# Interface swaps in a nanobody designed against a bacterial DUF1817 protein

The target was a bacterial DUF1817 domain-containing protein.

Target sequence: MVKYPKMREELLETLRSLADREYQHKVWLEGDYPPGIECDSFDEAVHFLYDDTVLAENPDAAIGVIIEDEKEASLMSAVCQAIDLVFEVLGTEVSDEEYIKSAEWTMVVEAALKALQVMEVRSQIAVKI

Starting nanobody (VHH), numbered sequentially along the chain: QVQLQESGGGLVQAGGSLRLSCVASGRTVSEEFTVWFRQAPGKERKFVAAILPEITFYAESVKGRFTISRDNAKNTVHLQMNSLKPEDTAVYYCHSFKGLGKAGYWGKGTQVTVSS

This is the structural model for those sequences.
């Protein structure tokens, strides 16, 4: 259980966007937003992970708040470190298209997918109880 | 002071193998993300392989031929390069980092030359 389950769901949505290349093309590049979403981009994911939460700076501090344990903290660290590498190689001012076309971007997608495989299952179990 | 030192480069014929090493001092490789990049003359540095606590990742051009690994007892990251091609000719750099706002470090590089 986490203290802020709605923010945990927002984290899961953020991870889904980072893990889904087709979504990134349709939504971030083409603006083909799903129903109920008016705007989304890589910058929204970065803002959530780096500014709205402590996940990029200190994921351990989010344990019990929006993530469950040290395994989830490690998974979130891997996601943020992959993003940090993309920024270190490409800089912070290039377009979403340049980020997602880069060879380094696959590290972000795979790290996010790994985090989802653990965290989404856990959230489904917690809701059923 | 943090230092990274690459070694193991050299001249090899196509189809051959080399094993690169990146030895860290002042940092513990088990706590860091380590990335190999390579740079051919007159070209931009390109990603080769990364080792993270939970994941390894390879550029498509080297997948199946290169293997990245960590030896924590020796504080060393290795890049095993098999089935080498002339296109693999470059200076290979190791890079270590821990997160945004924290210093990342680069080695001086090691030359790999693959003759046809």
């Amino acid at each position: 259980m986490v203290k802020y389950p709605k923010m945990r769901e927002e984290l899961l949505e953020t991870l889904r966007s980072l893990a889904d290349r087709e979504y990134q093309h349709k939504v971030w590049l083409e603006g083909d937003y799903p129903p109920g979403i008016e705007c989304d981009s890589f910058d929204e994911a970065v803002h959530f992970l780096y500014d709205d939460t402590v996940l990029a700076e200190n994921p351990d501090a989010a344990i019990g708040v929006i993530i469950e344990d040290e395994k989830e903290a490690s998974l979130m660290s891997a996601v943020c470190q992959a993003i940090d590498l993309v920024f270190e190689v490409l800089g912070t001012e290039v377009s979403d298209e340049e980020y997602i076309k880069s060879a380094e971007w696959t590290m972000v997608v795979e790290a996010a997918l790994k985090a989802l495989q653990v965290m989404e299952v856990r959230s489904q179990i917690a809701v059923k109880i | 002071q943090v230092q990274l030192q690459e070694s193991g480069g050299g001249l090899v014929q196509a189809g051959g193998s080399l094993r690169l090493s990146c030895v860290a001092s002042g940092r513990t490789v088990s706590e860091e993300f380590t990335v190999w990049f390579r740079q051919a003359p007159g070209k931009e540095r390109k990603f080769v392989a990364a080792i993270l606590p939970e994941i390894t990742f390879y550029a498509e051009s080297v997948k199946g031929r290169f293997t990245i690994s960590r030896d924590n007892a020796k504080n060393t990251v290795h890049l095993q390069m098999n089935s080498l091609k002339p296109e693999d000719t470059a200076v290979y750099y190791c890079h270590s980092f821990k997160g945004l706002g924290k210093a990342g470090y680069w080695g001086k590089g090691t030359q790999v030359t693959v003759s046809s």

Every structure and every effect on binding described here was predicted computationally, not measured.

## 1. I55S and F57H

Together, the CDR2 swaps I55S and F57H gave a large predicted loss against the starting design, the first reference. F57 had rested on target T106 and M107, while I55 had grazed target E110. With smaller, more polar side chains, the nanobody could not be placed reliably. Lost hydrophobic surface was a plausible cause, though neither swap was isolated.

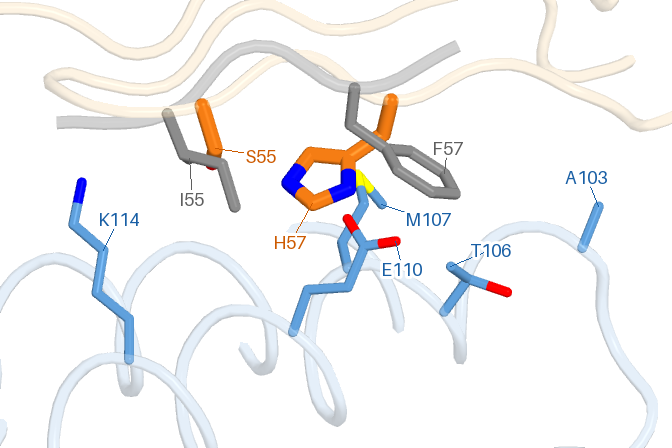
I55S and F57H near target T106, M107 and E110, with old side chains in gray, new ones in orange and target residues in blue. These views use one predicted model apiece and draw its polar contacts as dashes; some don't hold up in repeat predictions, and the text doesn't count them.

## 2. P53A

P53A, in CDR2, brought a predicted gain and became the reference. Proline had made no lasting contact, and alanine only brushed target S74, but the nanobody shifted. L52 reached target A78, and F33 reached target L85 and M107, while H95 lost its hydrogen bond to target E88 and L100 left target Y50. Removing proline's backbone constraint may have let neighboring residues settle better.

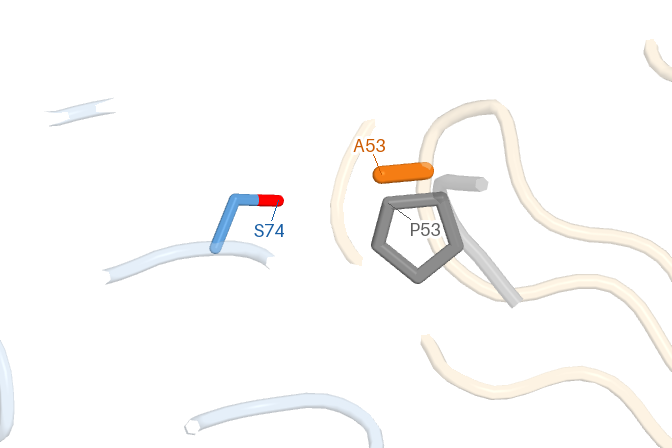
P53A beside target S74.

## 3. E32L and I55L

A large predicted loss followed from pairing E32L in CDR1 with I55L in CDR2. E32 had lacked a stable partner, and I55 had lain against target K114. Afterward no dependable binding arrangement emerged, and the old contacts did not explain why.

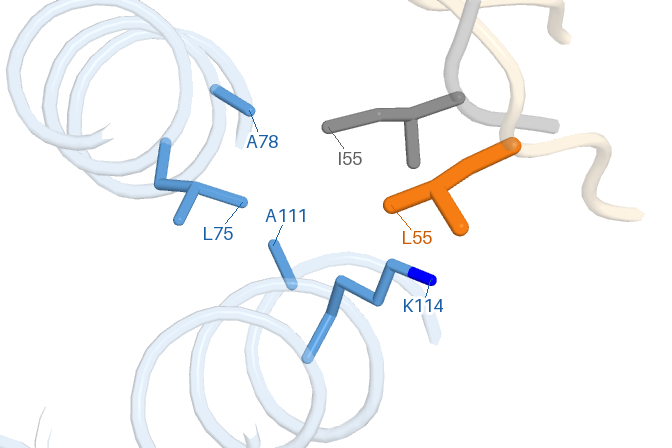
I55L with target L75, A78, A111 and K114.

## 4. L52M

On its own, L52M in CDR2 produced a predicted loss. Methionine kept leucine's contacts with target A78 and Q81 and added target S77, but F33 came away from target L85. The compact, branched leucine probably fitted this helical surface better than a longer, more flexible chain, despite touching fewer residues.

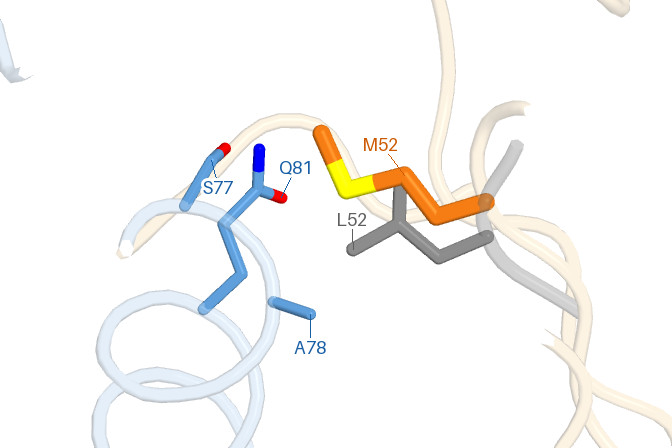
L52M against target S77, A78 and Q81.

## 5. F97K

The CDR3 swap F97K left predicted binding essentially unchanged, so the reference stood. Phenylalanine had covered target D84, L85 and E88, and lysine formed salt bridges with both acids. As the nanobody moved, its R45 also paired with target E104, but F33 and V35 left target L85. The new charge pairs may merely have compensated for lost hydrophobic packing.

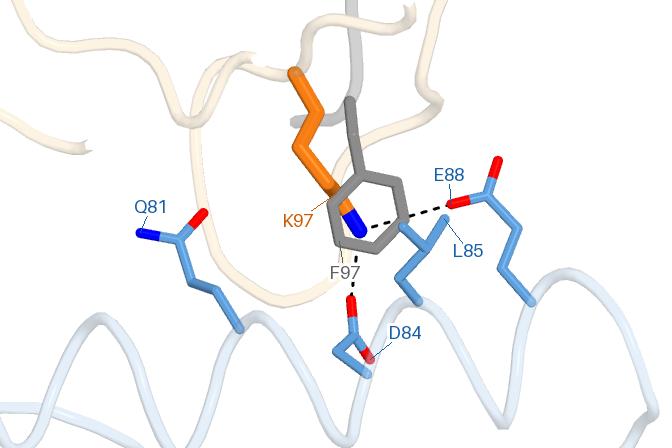
F97K with target Q81, D84, L85 and E88.

## 6. L52T and I55N

Combining L52T and I55N in CDR2 led to a predicted loss. T52 hydrogen-bonded to target Q81 but gave up target A78, which N55 now touched in place of target K114. In the shifted complex, F33 lost target M107, V35 lost target L85 and F57 lost target E110. Polar side chains were perhaps poor partners for the nonpolar surface around target A78.

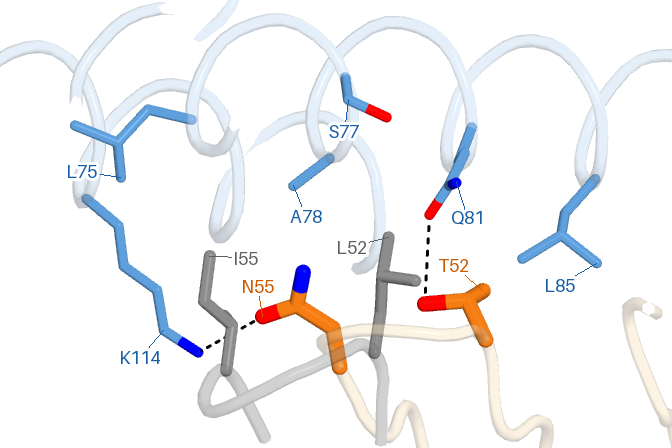
L52T and I55N near target A78, Q81 and K114.

## 7. F33A, I55L, F97V and L100M

The design carrying F33A, I55L, F97V and L100M showed a predicted gain, and all four swaps entered the reference. In CDR1, A33 kept target Q81 but released target L85 and M107. In CDR2, L55 added target A78 and A111 to the existing contact with K114. In CDR3, V97 held target D84 and L85 without reaching E88. M100 traded leucine's packing on target D84, F87 and E88 for contact with target Y50 and a backbone hydrogen bond to D84.

The nanobody also moved, bringing L52 onto target A82 and giving A53 a backbone hydrogen bond to target Q81. Trimming two aromatic rings may have let CDR2 sit closer, but no single swap could be credited.

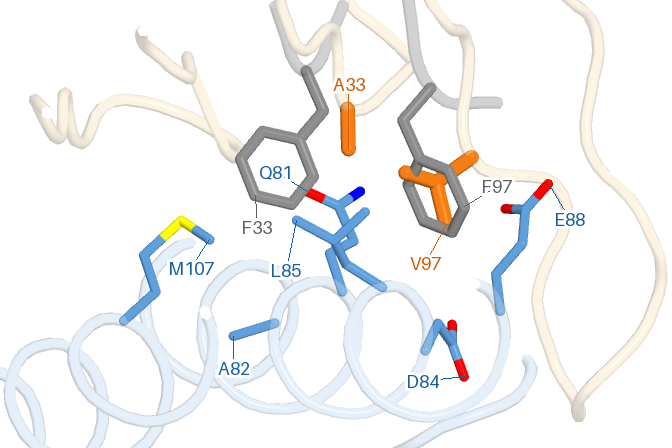
F33A and F97V with target Q81, D84, L85, E88 and M107.

## 8. F57Y, H95Y, G101L and G104F

F57Y in CDR2, with H95Y, G101L and G104F in CDR3, caused a large predicted loss. Y57 left target M107 and picked up target A78 and K114. H95 and the G104 backbone had both hydrogen-bonded to target E88, and both bonds disappeared. F104 instead lay on target L85, E88 and V89, Y95 only skimmed target E104, and L101 found no steady partner. The added bulk probably pushed the nanobody into a poorer position.

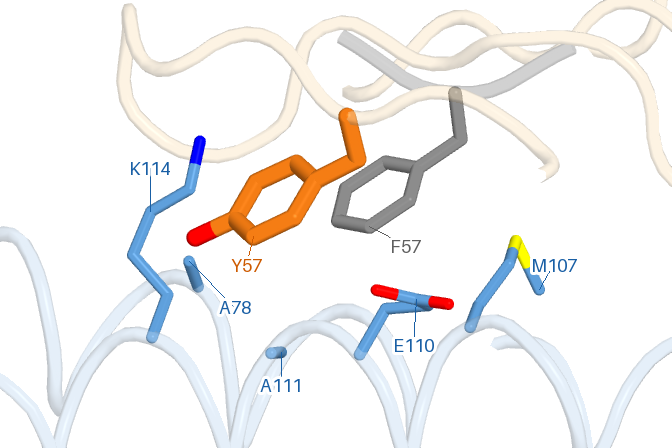
F57Y among target A78, M107, E110, A111 and K114.

## 9. A53S, F57Q, G99R and G104I

A predicted loss came from A53S and F57Q in CDR2 together with G99R and G104I in CDR3. Neither S53 nor I104 held a lasting contact, which removed backbone hydrogen bonds to target Q81 and E88, respectively. Q57 moved to target A103 and E104, abandoning the patch of M107, E110 and A111 that phenylalanine had covered. R99 gained a salt bridge with target D84, apparently too little to offset these changes.

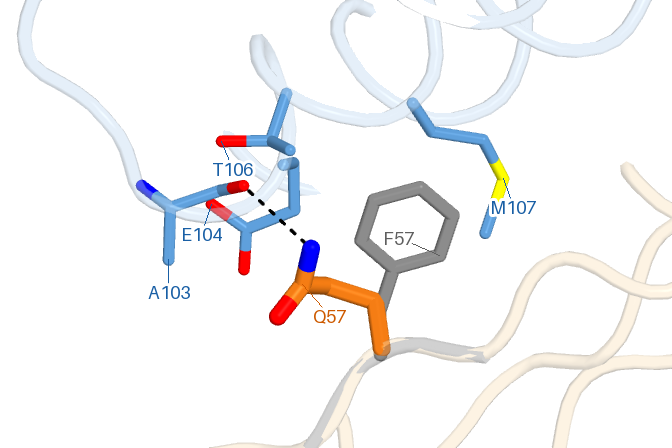
F57Q near target A103, E104, T106 and M107, with the old binder superimposed on the new pose.

## 10. L52Y and F57V

With L52Y and F57V in CDR2, the predicted loss was large. L52 had fitted against target A78, Q81 and A82, and F57 against target M107, E110 and A111. The new design had no trustworthy placement. Tyrosine may have been too big for the first site, valine too small for the second, or both.

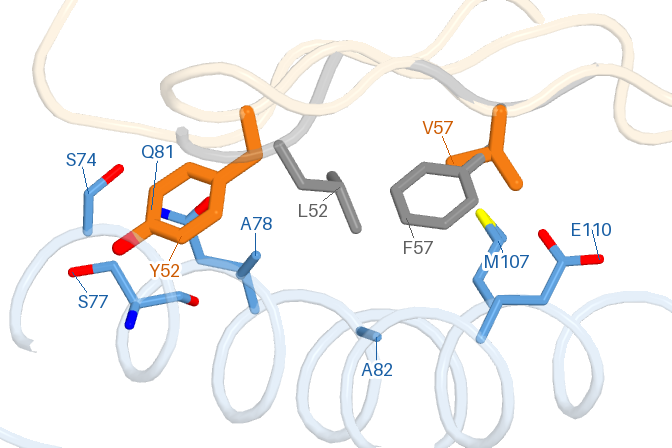
L52Y and F57V superimposed on the earlier design's pose, near target A78, Q81, A82, M107 and E110.

## 11. E31S, A53D, M100V and A103L

Spread across all three CDRs, E31S, A53D, M100V and A103L resulted in a large predicted loss. S31 gained a backbone hydrogen bond to target Q81, and D53 bonded to target S74 but no longer packed on S77 or A78. V100 lacked methionine's contact with target Y50 and its backbone bond to target D84, while L103 engaged nothing consistently. The new hydrogen bonds seemingly could not replace the lost packing.

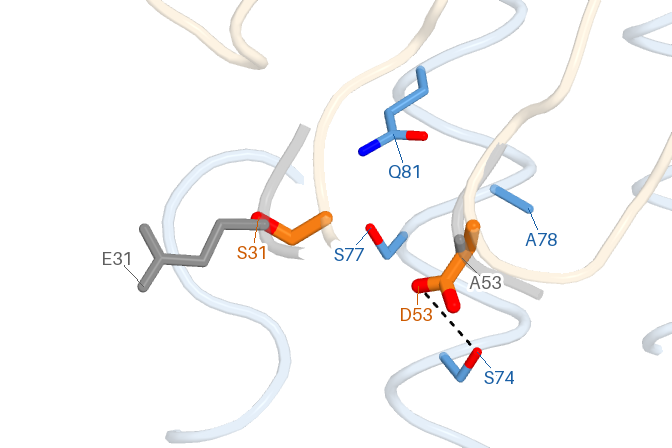
A53D and E31S with target S74, S77, A78 and Q81.

## 12. E32L

E32L alone, in CDR1, yielded a predicted gain and was carried into the reference. Glutamate had only grazed target Q81, and leucine made no stable contact, so the contacts offered no explanation. The nanobody now held both L32 and L55, the pair that had fared badly in design 3, which suggested that their effect depended on the surrounding sequence.

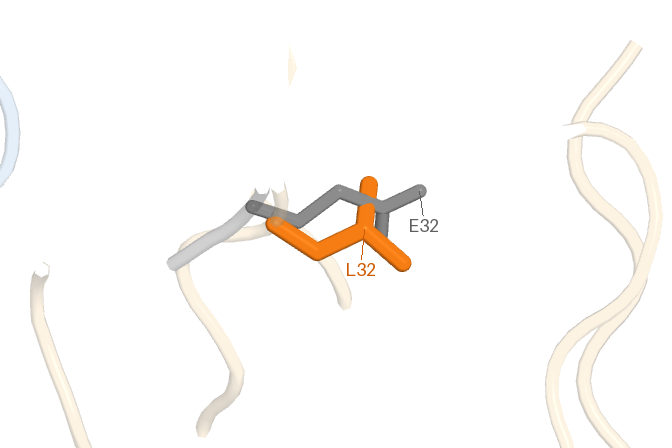
E32L, with no target residue near enough to draw.

## 13. E31S

The neighboring CDR1 swap E31S made no appreciable predicted difference and was not kept. Glutamate and serine each touched target Q81 only lightly, consistent with a peripheral position where the negative charge mattered little.

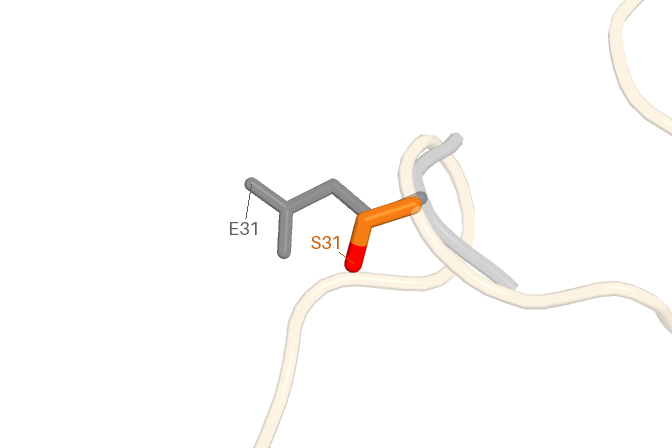
E31S, with no target residue within drawing distance.

## 14. G104S

G104S in CDR3 incurred a predicted loss. Glycine had hydrogen-bonded to target E88 through its backbone, whereas serine used its side chain. Contacts were even added elsewhere, including L52 with target M107 and V97 with target E88, so they did not readily account for the result. Glycine may have allowed a backbone geometry that residues with side chains adopted less easily.

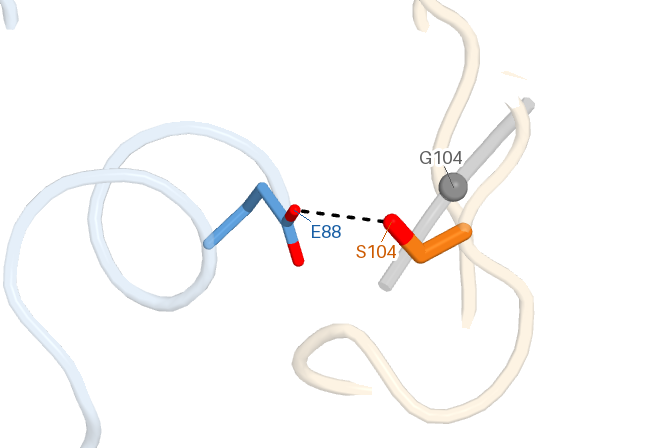
G104S beside target E88.

## 15. L52M and G104S

Joining L52M in CDR2 to G104S in CDR3 gave a predicted loss. M52 retained target A78, Q81 and A82 and extended to L85, and S104 again bonded to target E88. However, A53 lost its packing on target A78 and its backbone bond to target Q81. As in design 4, methionine's longer reach appeared to come at another residue's expense.

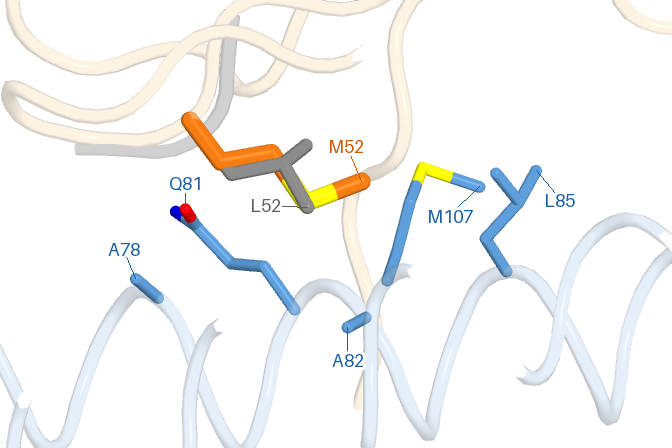
L52M with target A78, Q81, A82, L85 and M107.

## 16. M100Y

Predicted binding stayed about level with the CDR3 swap M100Y, and the reference kept methionine. Both residues lay against target Y50 and made a backbone hydrogen bond to target D84. Either a long flexible chain or an aromatic ring seemed able to span that distance.

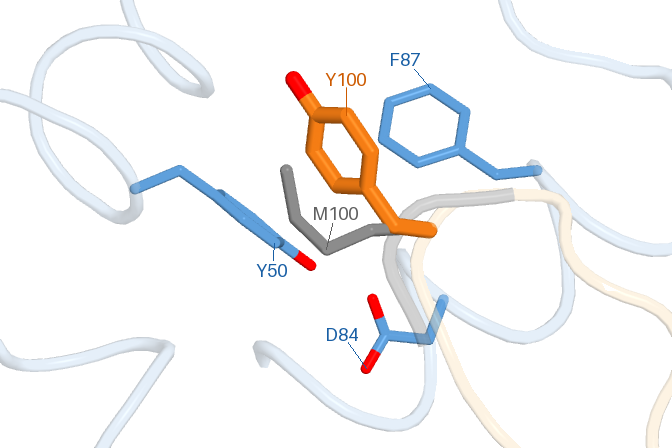
M100Y near target Y50, D84 and F87.

## 17. S96A and K98G

S96A and K98G, both in CDR3, delivered a predicted gain, and this design became the reference. Position 96 had no steady target contact before or after. K98 had only brushed target E88, whereas G98 made a backbone hydrogen bond to it, and the corresponding bond from G104 disappeared. Glycine's flexibility may have helped the loop present its backbone to the acid, although the two swaps were not separated.

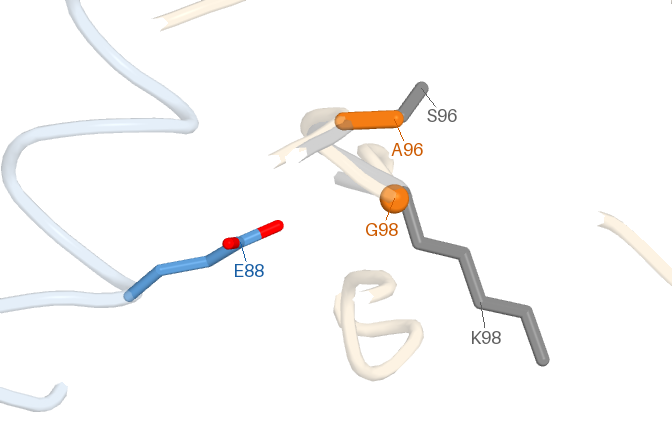
S96A and K98G with target E88.

## The resulting nanobody

Design 17 was the best overall, with a large predicted gain over the start and a confidently modelled interface. It carried E32L, F33A, P53A, I55L, S96A, F97V, K98G and L100M.

Final sequence: QVQLQESGGGLVQAGGSLRLSCVASGRTVSELATVWFRQAPGKERKFVAAILAELTFYAESVKGRFTISRDNAKNTVHLQMNSLKPEDTAVYYCHAVGGMGKAGYWGKGTQVTVSS

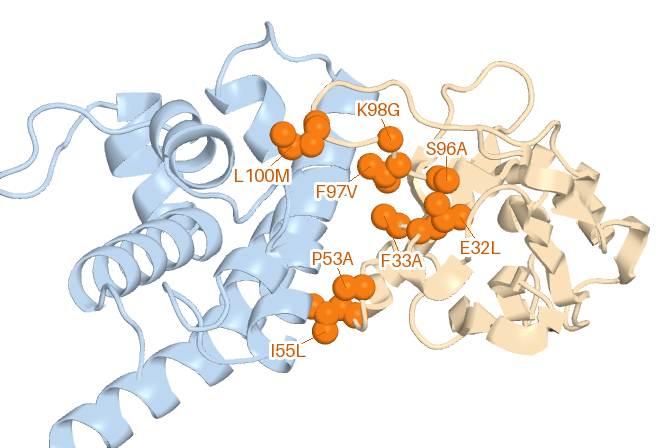
The whole final complex, with the target in pale blue, the binder in pale orange and side chains that differ from the start as orange spheres.

## What the target wanted from a binder

The predictions favored well-fitted hydrophobic side chains across the target's helices. In CDR2, this meant leucine at 52 on target A78, Q81 and A82, leucine at 55 on target L75, A78, A111 and K114, and phenylalanine at 57 on target M107, E110 and A111. Binder V35, F37 and F47, which were never varied, covered target L85, V89, E104 and M107. At position 100, methionine or tyrosine reached target Y50.

Around these anchors, the favored designs had small residues: alanine at 53 and, as parts of combined swaps, alanine at 33, valine at 97 and glycine at 98. Polar contacts ran from the A53 backbone to target Q81, from H95 and the G98 backbone to target E88, and from framework K63 to target E110.

The predictions argued against methionine at 52 and serine at 104, each tested alone. Less directly, they disfavored replacing F57, placing polar side chains at 52, 53 or 55, and adding bulk near target E88. Extra salt bridges or hydrogen bonds brought no predicted gain by themselves when they displaced well-fitted packing.